# Mutations in a minibinder against Protein polybromo-1

The target is Protein polybromo-1.

Target sequence: MHHHHHHSSGVDLGTENLYFQSMSGISPKKSKYMTPMQQKLNEVYEAVKNYTDKRGRRLSAIFLRLPSRSELPDYYLTIKKPMDMEKIRSHMMANKYQDIDSMVEDFVMMFNNACTYNEPESLIYKDALVLHKVLLETRRDLEGD

Starting binder: EVPIAEMSRWELFELFYELASELASTEDPEEAREIRDELRAVLEVAGKINEEFRDWLVRLAREFLRDQ

Computed backbone of the complex, before any changes:
């Protein structure tokens, strides 16, 4: 992102910047204005995405994008409602979540799928439980509870 | 014990995930080199089964170990 502060009839970009298209009809812009709900949604998403455990592992990596049917066909025989974080992110960016709980439900479905497909003793199952806890703690902290 | 060449895709994926996790916490350069060699062996078998599957494992490892 490049910083170029123009305002009034050709404004640019809030946090900072955003140049670019000055004029013709692109608004909002590059960046973009986030409502308070959108900011909270993004904070929940980023907390799960960026969580790193004490060993330096970024646990979200396996959840970012499910393998395709050609990459791992048997997964889709077992899991009927696939969910990954790219889908959650796409819904968030398209403003399709009306509240935080709707996003939490998609994350919970994703973690439940992982716990259905994997054995309880597996590392992936355990990592899903850790991220599930991160999700719920982040939501709780944002609500002030 | 199942030899790597006889593992299913899911068994290869679980082994790969465990090895990548071990690599993330390994500080000894000799041990890290040995783990990377095992990861390469898993990737070789994965590619013989299906090249898209191997590519998925590579993308996973890049994201999982980004800062290492």
């Amino acid at each position: 992102m490049h910083h170029h502060h123009h305002h009034s009839s050709g404004v640019d970009l809030g946090t900072e910047n955003l140049y670019f298209q000055s004029m013709s009809g692109i608004s909002p812009k590059k960046s973009k204005y986030m409502t308070p709900m959108q900011q909270k949604l993004n904070e929940v998403y980023e907390a799960v995405k960026n969580y790193t455990d004490k060993r330096g592992r970024r646990l979200s990596a396996i959840f970012l994008r499910l393998p395709s049917r050609s990459e791992l066909p048997d997964y889709y025989l077992t899991i009927k409602k696939p969910m990954d974080m790219e889908k959650i992110r796409s819904h968030m960016m398209a403003n399709k979540y009306q509240d935080i709980d709707s996003m939490v439900e998609d994350f919970v479905m994703m973690f439940n799928n992982a716990c259905t497909y994997n054995e309880p003793e597996s590392l992936i199952y355990k990592d899903a439980l850790v991220l599930h806890k991160v999700l719920l703690e982040t939501r709780r902290d944002l609500e002030g509870d | 014990e199942v030899p790597i060449a006889e593992m299913s895709r899911w068994e290869l994926f679980e082994l790969f995930y465990e090895l990548a996790s071990e690599l993330a916490s390994t500080e000894d350069p000799e041990e890290a080199r040995e783990i990377r060699d095992e990861l390469r062996a898993v990737l070789e078998v994965a590619g013989k089964i299906n090249e898209e599957f191997r590519d998925w494992l590579v993308r996973l490892a890049r994201e999982f170990l980004r800062d290492q």

All structures and binding effects described here are computed predictions, not experimental measurements.

## E63→Q and Q68→L

With E63→Q in helix 3 and Q68→L at the binder's tail, predicted affinity falls. E63 rests against target A61 and L64, whereas Q63 reaches only A61, and position 68 loses a faint contact with target G56. These losses may outweigh a new contact between binder W56 and target L72. The starting design remains the current lead.

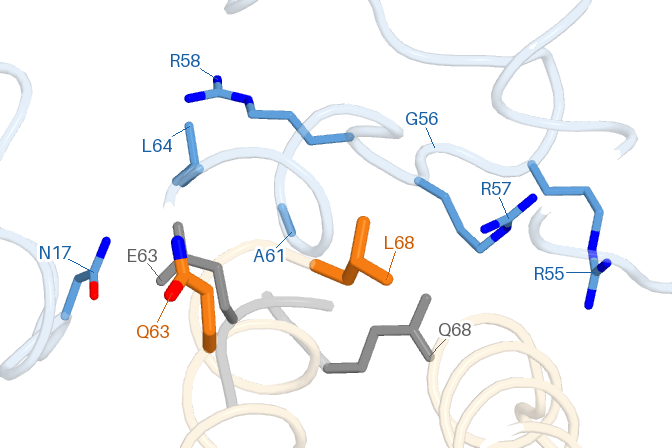
E63→Q and Q68→L near target G56, A61 and L64, with old side chains gray, new ones orange and target residues blue. Each close-up shows one of several predicted models, with close polar atoms joined by dashes; some don't hold up in repeat predictions, and the text doesn't count them.

## L60→E and Q68→S

The variant carrying L60→E and Q68→S is far inferior by the score and cannot be placed reliably on the target. In the current lead, L60 on helix 3 lies against target A61 and I62, a nonpolar patch that probably accepts a carboxylate poorly. The tail mutation may also contribute.

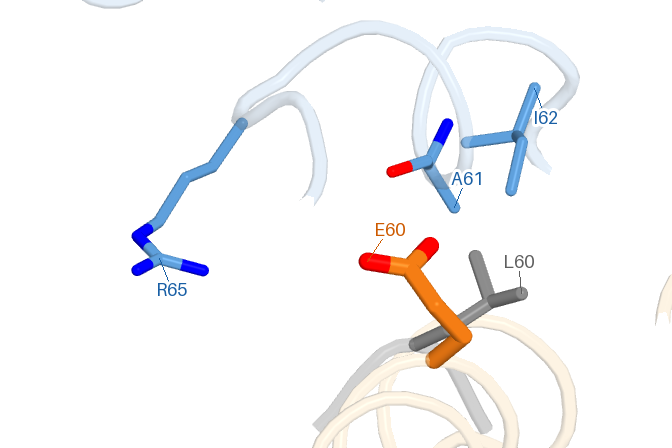
L60→E beside target A61, I62 and R65.

## E22→P and F64→A

Predicted affinity falls with E22→P and F64→A, and the binding geometry becomes uncertain. E22 has no stable target partner, but proline may distort helix 1. On helix 3, alanine removes a ring that meets target R57, R58 and A61. Either mutation could be responsible.

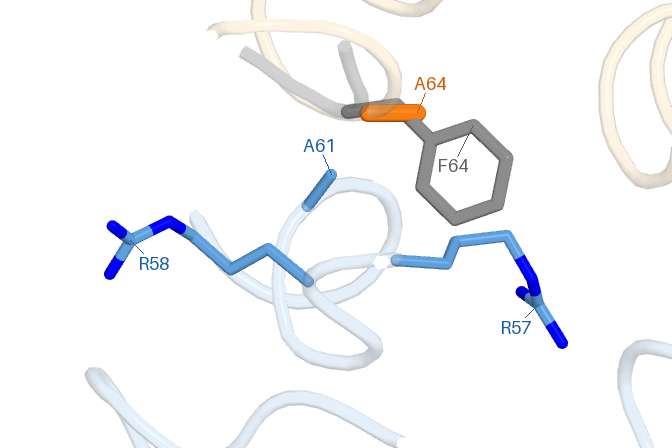
F64→A beside target R57, R58 and A61.

## Y17→L and E63→G

When Y17→L accompanies E63→G, predicted affinity falls sharply, leaving no dependable model of the complex. Y17 on helix 1 contacts target I62, L123 and I124 and hydrogen-bonds to target D127. Leucine may fill that site poorly, while glycine removes the side chain facing target A61 and L64 and could loosen helix 3.

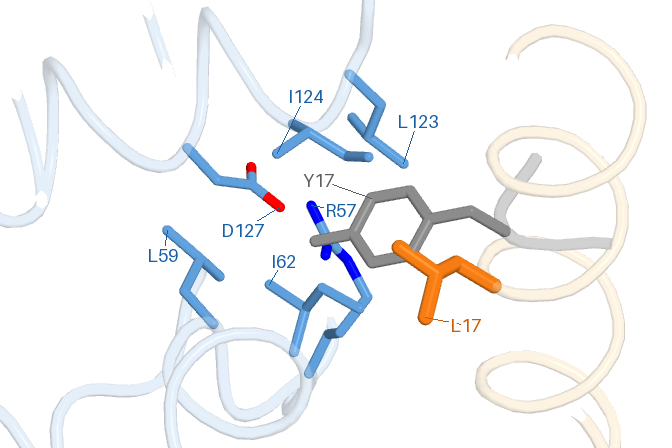
Y17→L among target I62, L123, I124 and D127.

## E52→Q and E63→K

Combining E52→Q and E63→K in helix 3 gives a variant far inferior by the score, with its placement unresolved. In the current lead, E52 hydrogen-bonds to target S70, as glutamine could in principle. The charge reversal is the likelier cause, since position 63 faces a target segment rich in arginine.

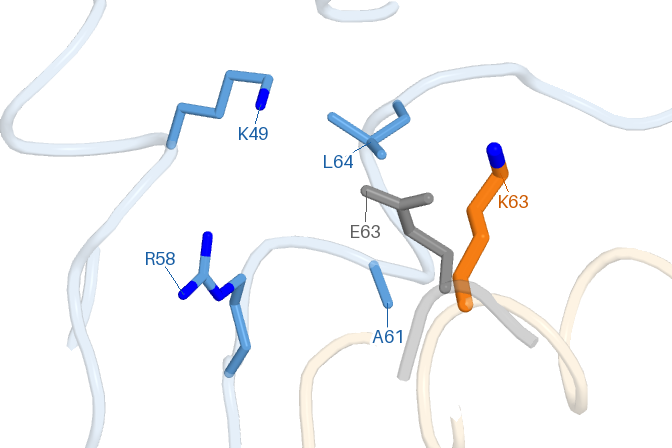
E63→K near target K49, R58, A61 and L64.

## E18→Q and E63→K

With E18→Q and E63→K, predicted affinity falls steeply, and no trustworthy pose emerges. E18 on helix 1 only grazes target L123. The shared lysine is the probable liability in this variant and the previous one, although it is never tested alone. The starting design is still the current lead.

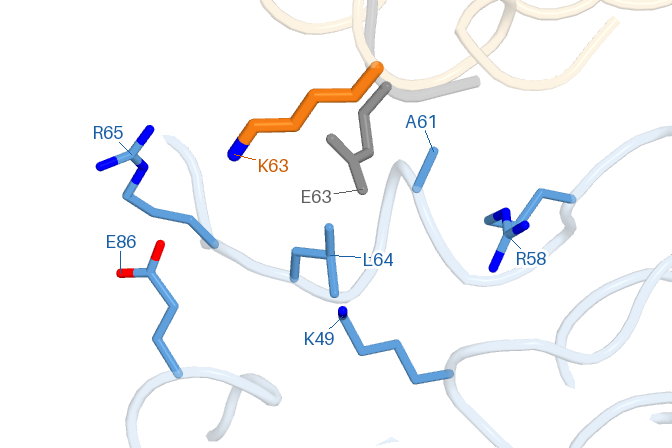
E63→K near target R58, A61, L64 and R65.

## F13→L and S25→V

Predicted affinity rises sharply with F13→L and S25→V, both in helix 1, and this variant becomes the current lead. L13 keeps target I124 but releases I62. V25 trades serine's hydrogen bond to target R55 for packing against both R55 and R57, whose aliphatic stems can suit a small nonpolar group.

Binder E14 and E18 now reach target S122 and L123, respectively, and binder E22 forms a salt bridge with R55, while binder R9 loses target S70, E71 and P73. The helix may be seated better overall, though neither mutation can be credited separately.

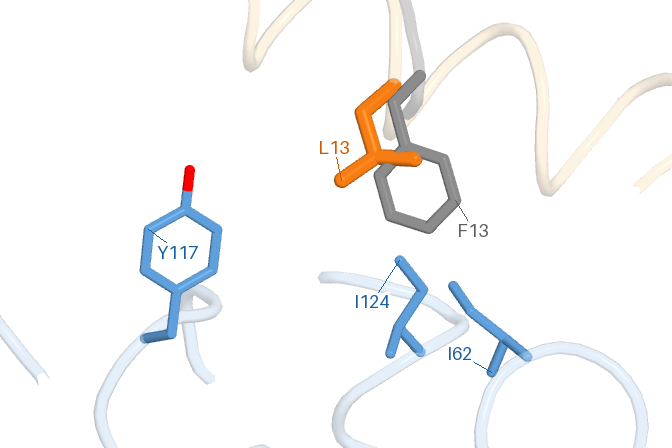
F13→L beside target I62, Y117 and I124.

## Y17→F and F53→H

The Y17→F and F53→H variant is far inferior to the current lead by the score, and its pose is unreliable. Phenylalanine lacks the hydroxyl that bonds to target D127, and histidine puts a more polar ring where F53, on helix 3, meets target L72. The two effects cannot be separated.

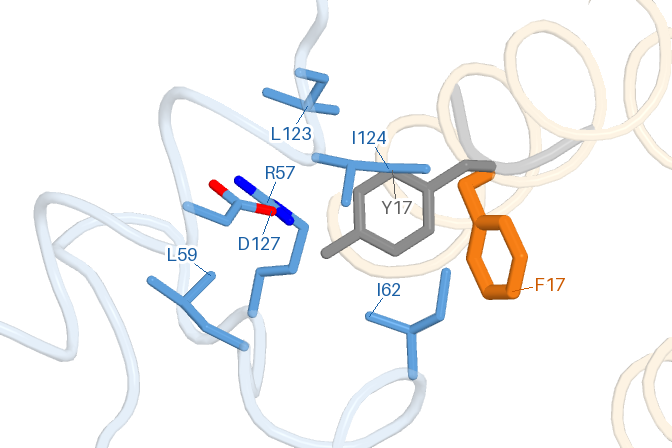
Y17→F, overlaid on the earlier design's pose, among target I62, L123, I124 and D127.

## W10→R and E52→A

Introducing W10→R and E52→A makes the design superior by the score, and both are carried forward. On helix 1, R10 preserves tryptophan's contact with target Y117 and adds a salt bridge to target E119. A52 gives up the hydrogen bond to target S70, but binder R9 regains target P73 and the backbone of S70 and E71. The new charge pair plausibly helps.

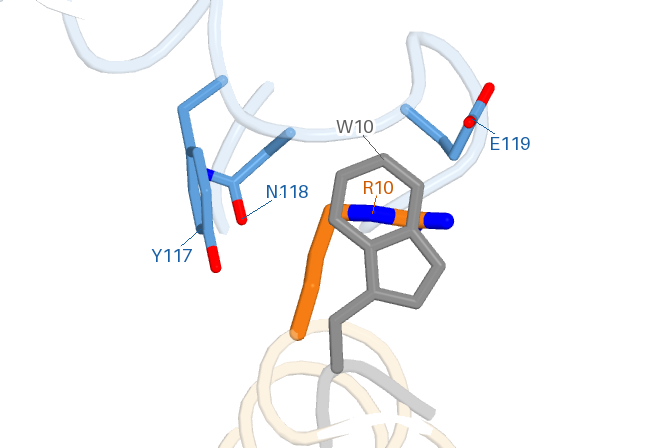
W10→R beside target Y117, N118 and E119.

## W56→Y and F64→V

With W56→Y and F64→V in helix 3, predicted affinity rises, making this the current lead. Y56 retains target P67 and E71 but not L72, and V64 keeps target A61. Binder Y17 gains a hydrogen bond to target R57, while binder E18 and L60 lose target L123 and A61, respectively. Smaller side chains may fit more easily, though the contacts offer only a partial explanation.

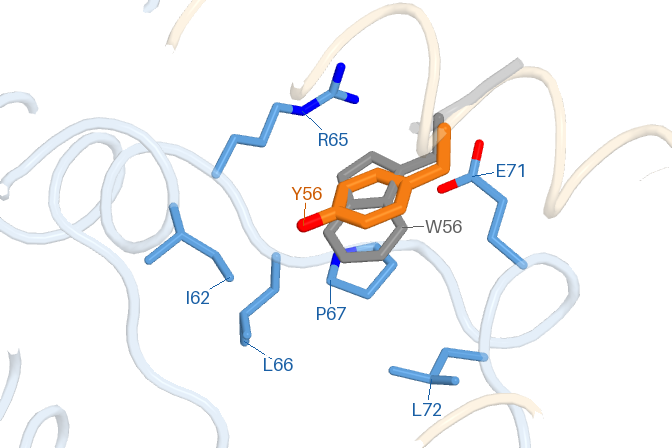
W56→Y near target P67, E71 and L72.

## A52→M and V64→I

A52→M with V64→I leaves predicted affinity about level, so the current lead stands. M52 lies more fully against target S70 and E71, and I64 still meets target A61. Binder N50 gains a bond to the S70 backbone as binder R9 loses its backbone bonds, suggesting an even exchange.

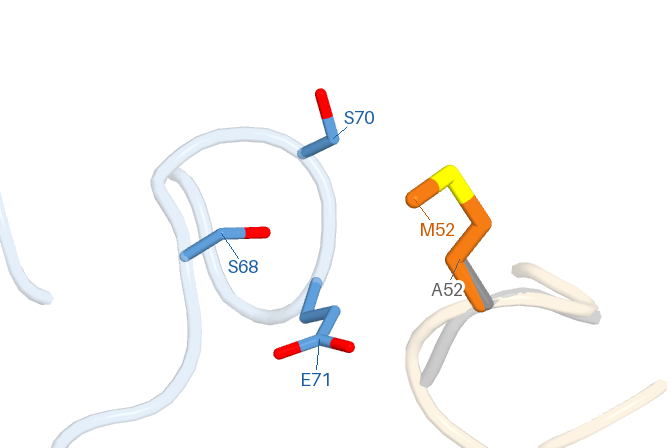
A52→M beside target S68, S70 and E71.

## Y17→H and D67→Y

The variant with Y17→H and D67→Y is comparable by the score and is not retained. H17 keeps target I62, L123 and I124 without the hydrogen bonds to R57 and D127. In the binder's tail, Y67 replaces a salt bridge to target R58 with packing. Those polar interactions appear dispensable in this combination.

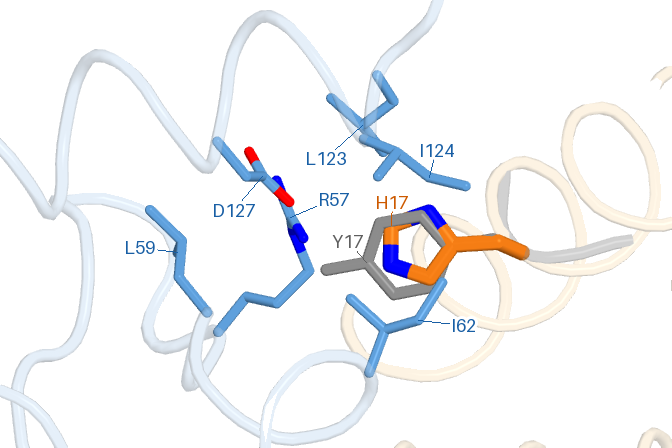
Y17→H among target R57, I62, L123, I124 and D127.

## S21→M and E63→Q

Predicted affinity hardly moves with S21→M and E63→Q, and neither is kept. On helix 1, M21 loses serine's hydrogen bond to target R57 but reaches target L59 and L123. Hydrogen bonds lost from binder R9 and Y17 may offset that packing. Q63 here holds both target A61 and L64.

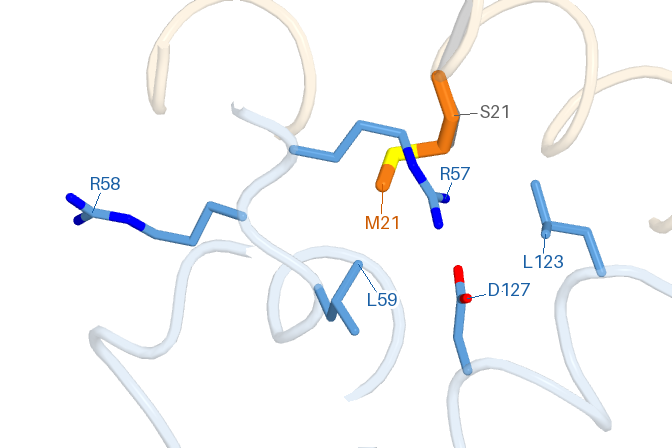
S21→M near target R57, L59 and L123.

## N50→H and V64→L

N50→H, in a binder loop, and V64→L together roughly match the current lead by the score, without replacing it. Either residue at position 50 only brushes target S70, and leucine meets target A61 as valine does, consistent with little change.

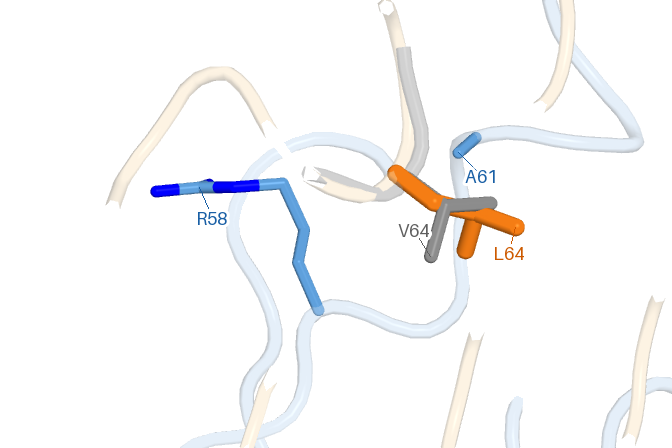
V64→L beside target R58 and A61.

## V64→T and D67→N

After V64→T and D67→N, predicted affinity is essentially unchanged, and the current lead stays. T64 makes only marginal contact with target A61, and N67 loses the salt bridge to target R58. This end of the binder seems to contribute little.

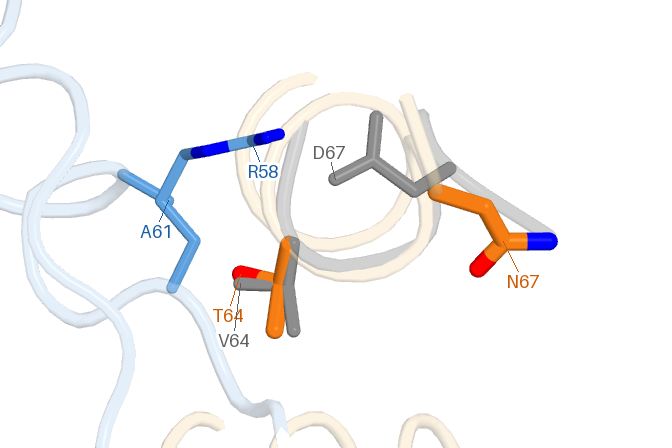
V64→T and D67→N beside target R58 and A61.

## E18→M and F53→Y

Pairing E18→M with F53→Y makes no clear difference by the score, and the pair is dropped. Position 18 still only skims target L123. Y53 keeps target E71 and adds L72, and binder L13 reaches target I62, but the extra packing brings no evident benefit.

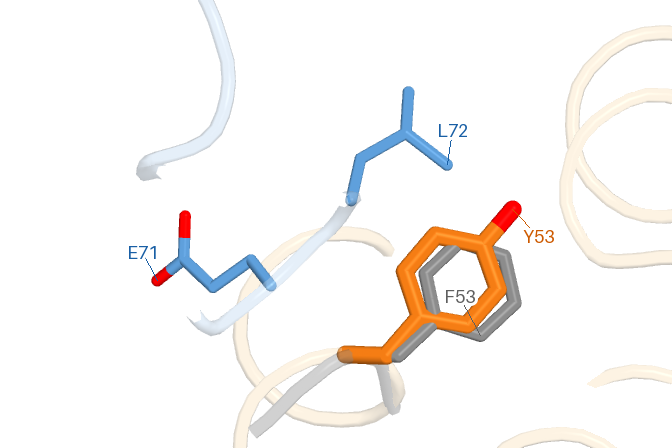
F53→Y beside target E71 and L72.

## S21→A and F53→Y

Predicted affinity holds steady with S21→A and F53→Y, leaving the current lead in place. A21 stays against target R57 without serine's hydrogen bond, which therefore seems optional. Y53 contacts target E71 as phenylalanine does.

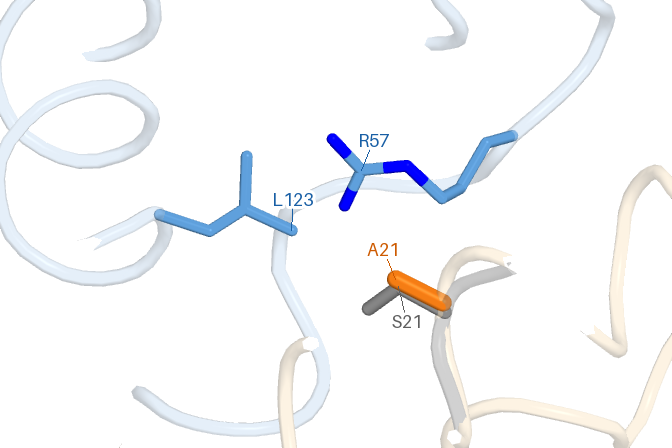
S21→A beside target R57 and L123.

## Final design and interface preferences

The best design carries W10→R, F13→L, S25→V, E52→A, W56→Y and F64→V. It is far superior to the start by the score, and its interface is predicted with confidence.

Final binder: EVPIAEMSRRELLELFYELASELAVTEDPEEAREIRDELRAVLEVAGKINEAFRDYLVRLAREVLRDQ

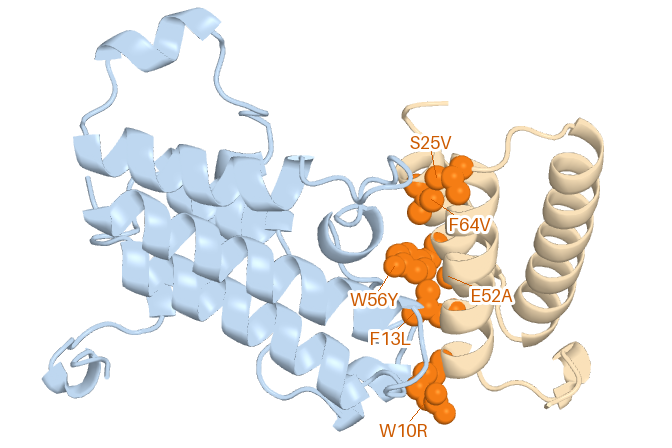
The final complex, with the target pale blue, the binder pale orange and side chains that differ from the start as orange spheres.

The predictions favor two binder helices with nonpolar contacts flanked by complementary charges, although paired mutations make each assignment an inference. On helix 1, they favor leucine at 13 against target I124, a ring with a polar group at 17 against target I62, L123 and I124, and valine at 25 against target R55 and R57. Binder R10 and E22 pair with target E119 and R55, respectively.

On helix 3, they favor leucine at 60 against target I62, tyrosine at 56 against target P67 and E71, phenylalanine or tyrosine at 53, and glutamate, or possibly glutamine, at 63 reaching target L64. Binder positions 21, 52, 64 and 67 tolerate varied side chains.

The predictions argue against lysine or glycine at 63, glutamate at 60, leucine at 17, E22→P with F64→A, and Y17→F with F53→H. Added contacts alone do not reliably raise predicted affinity.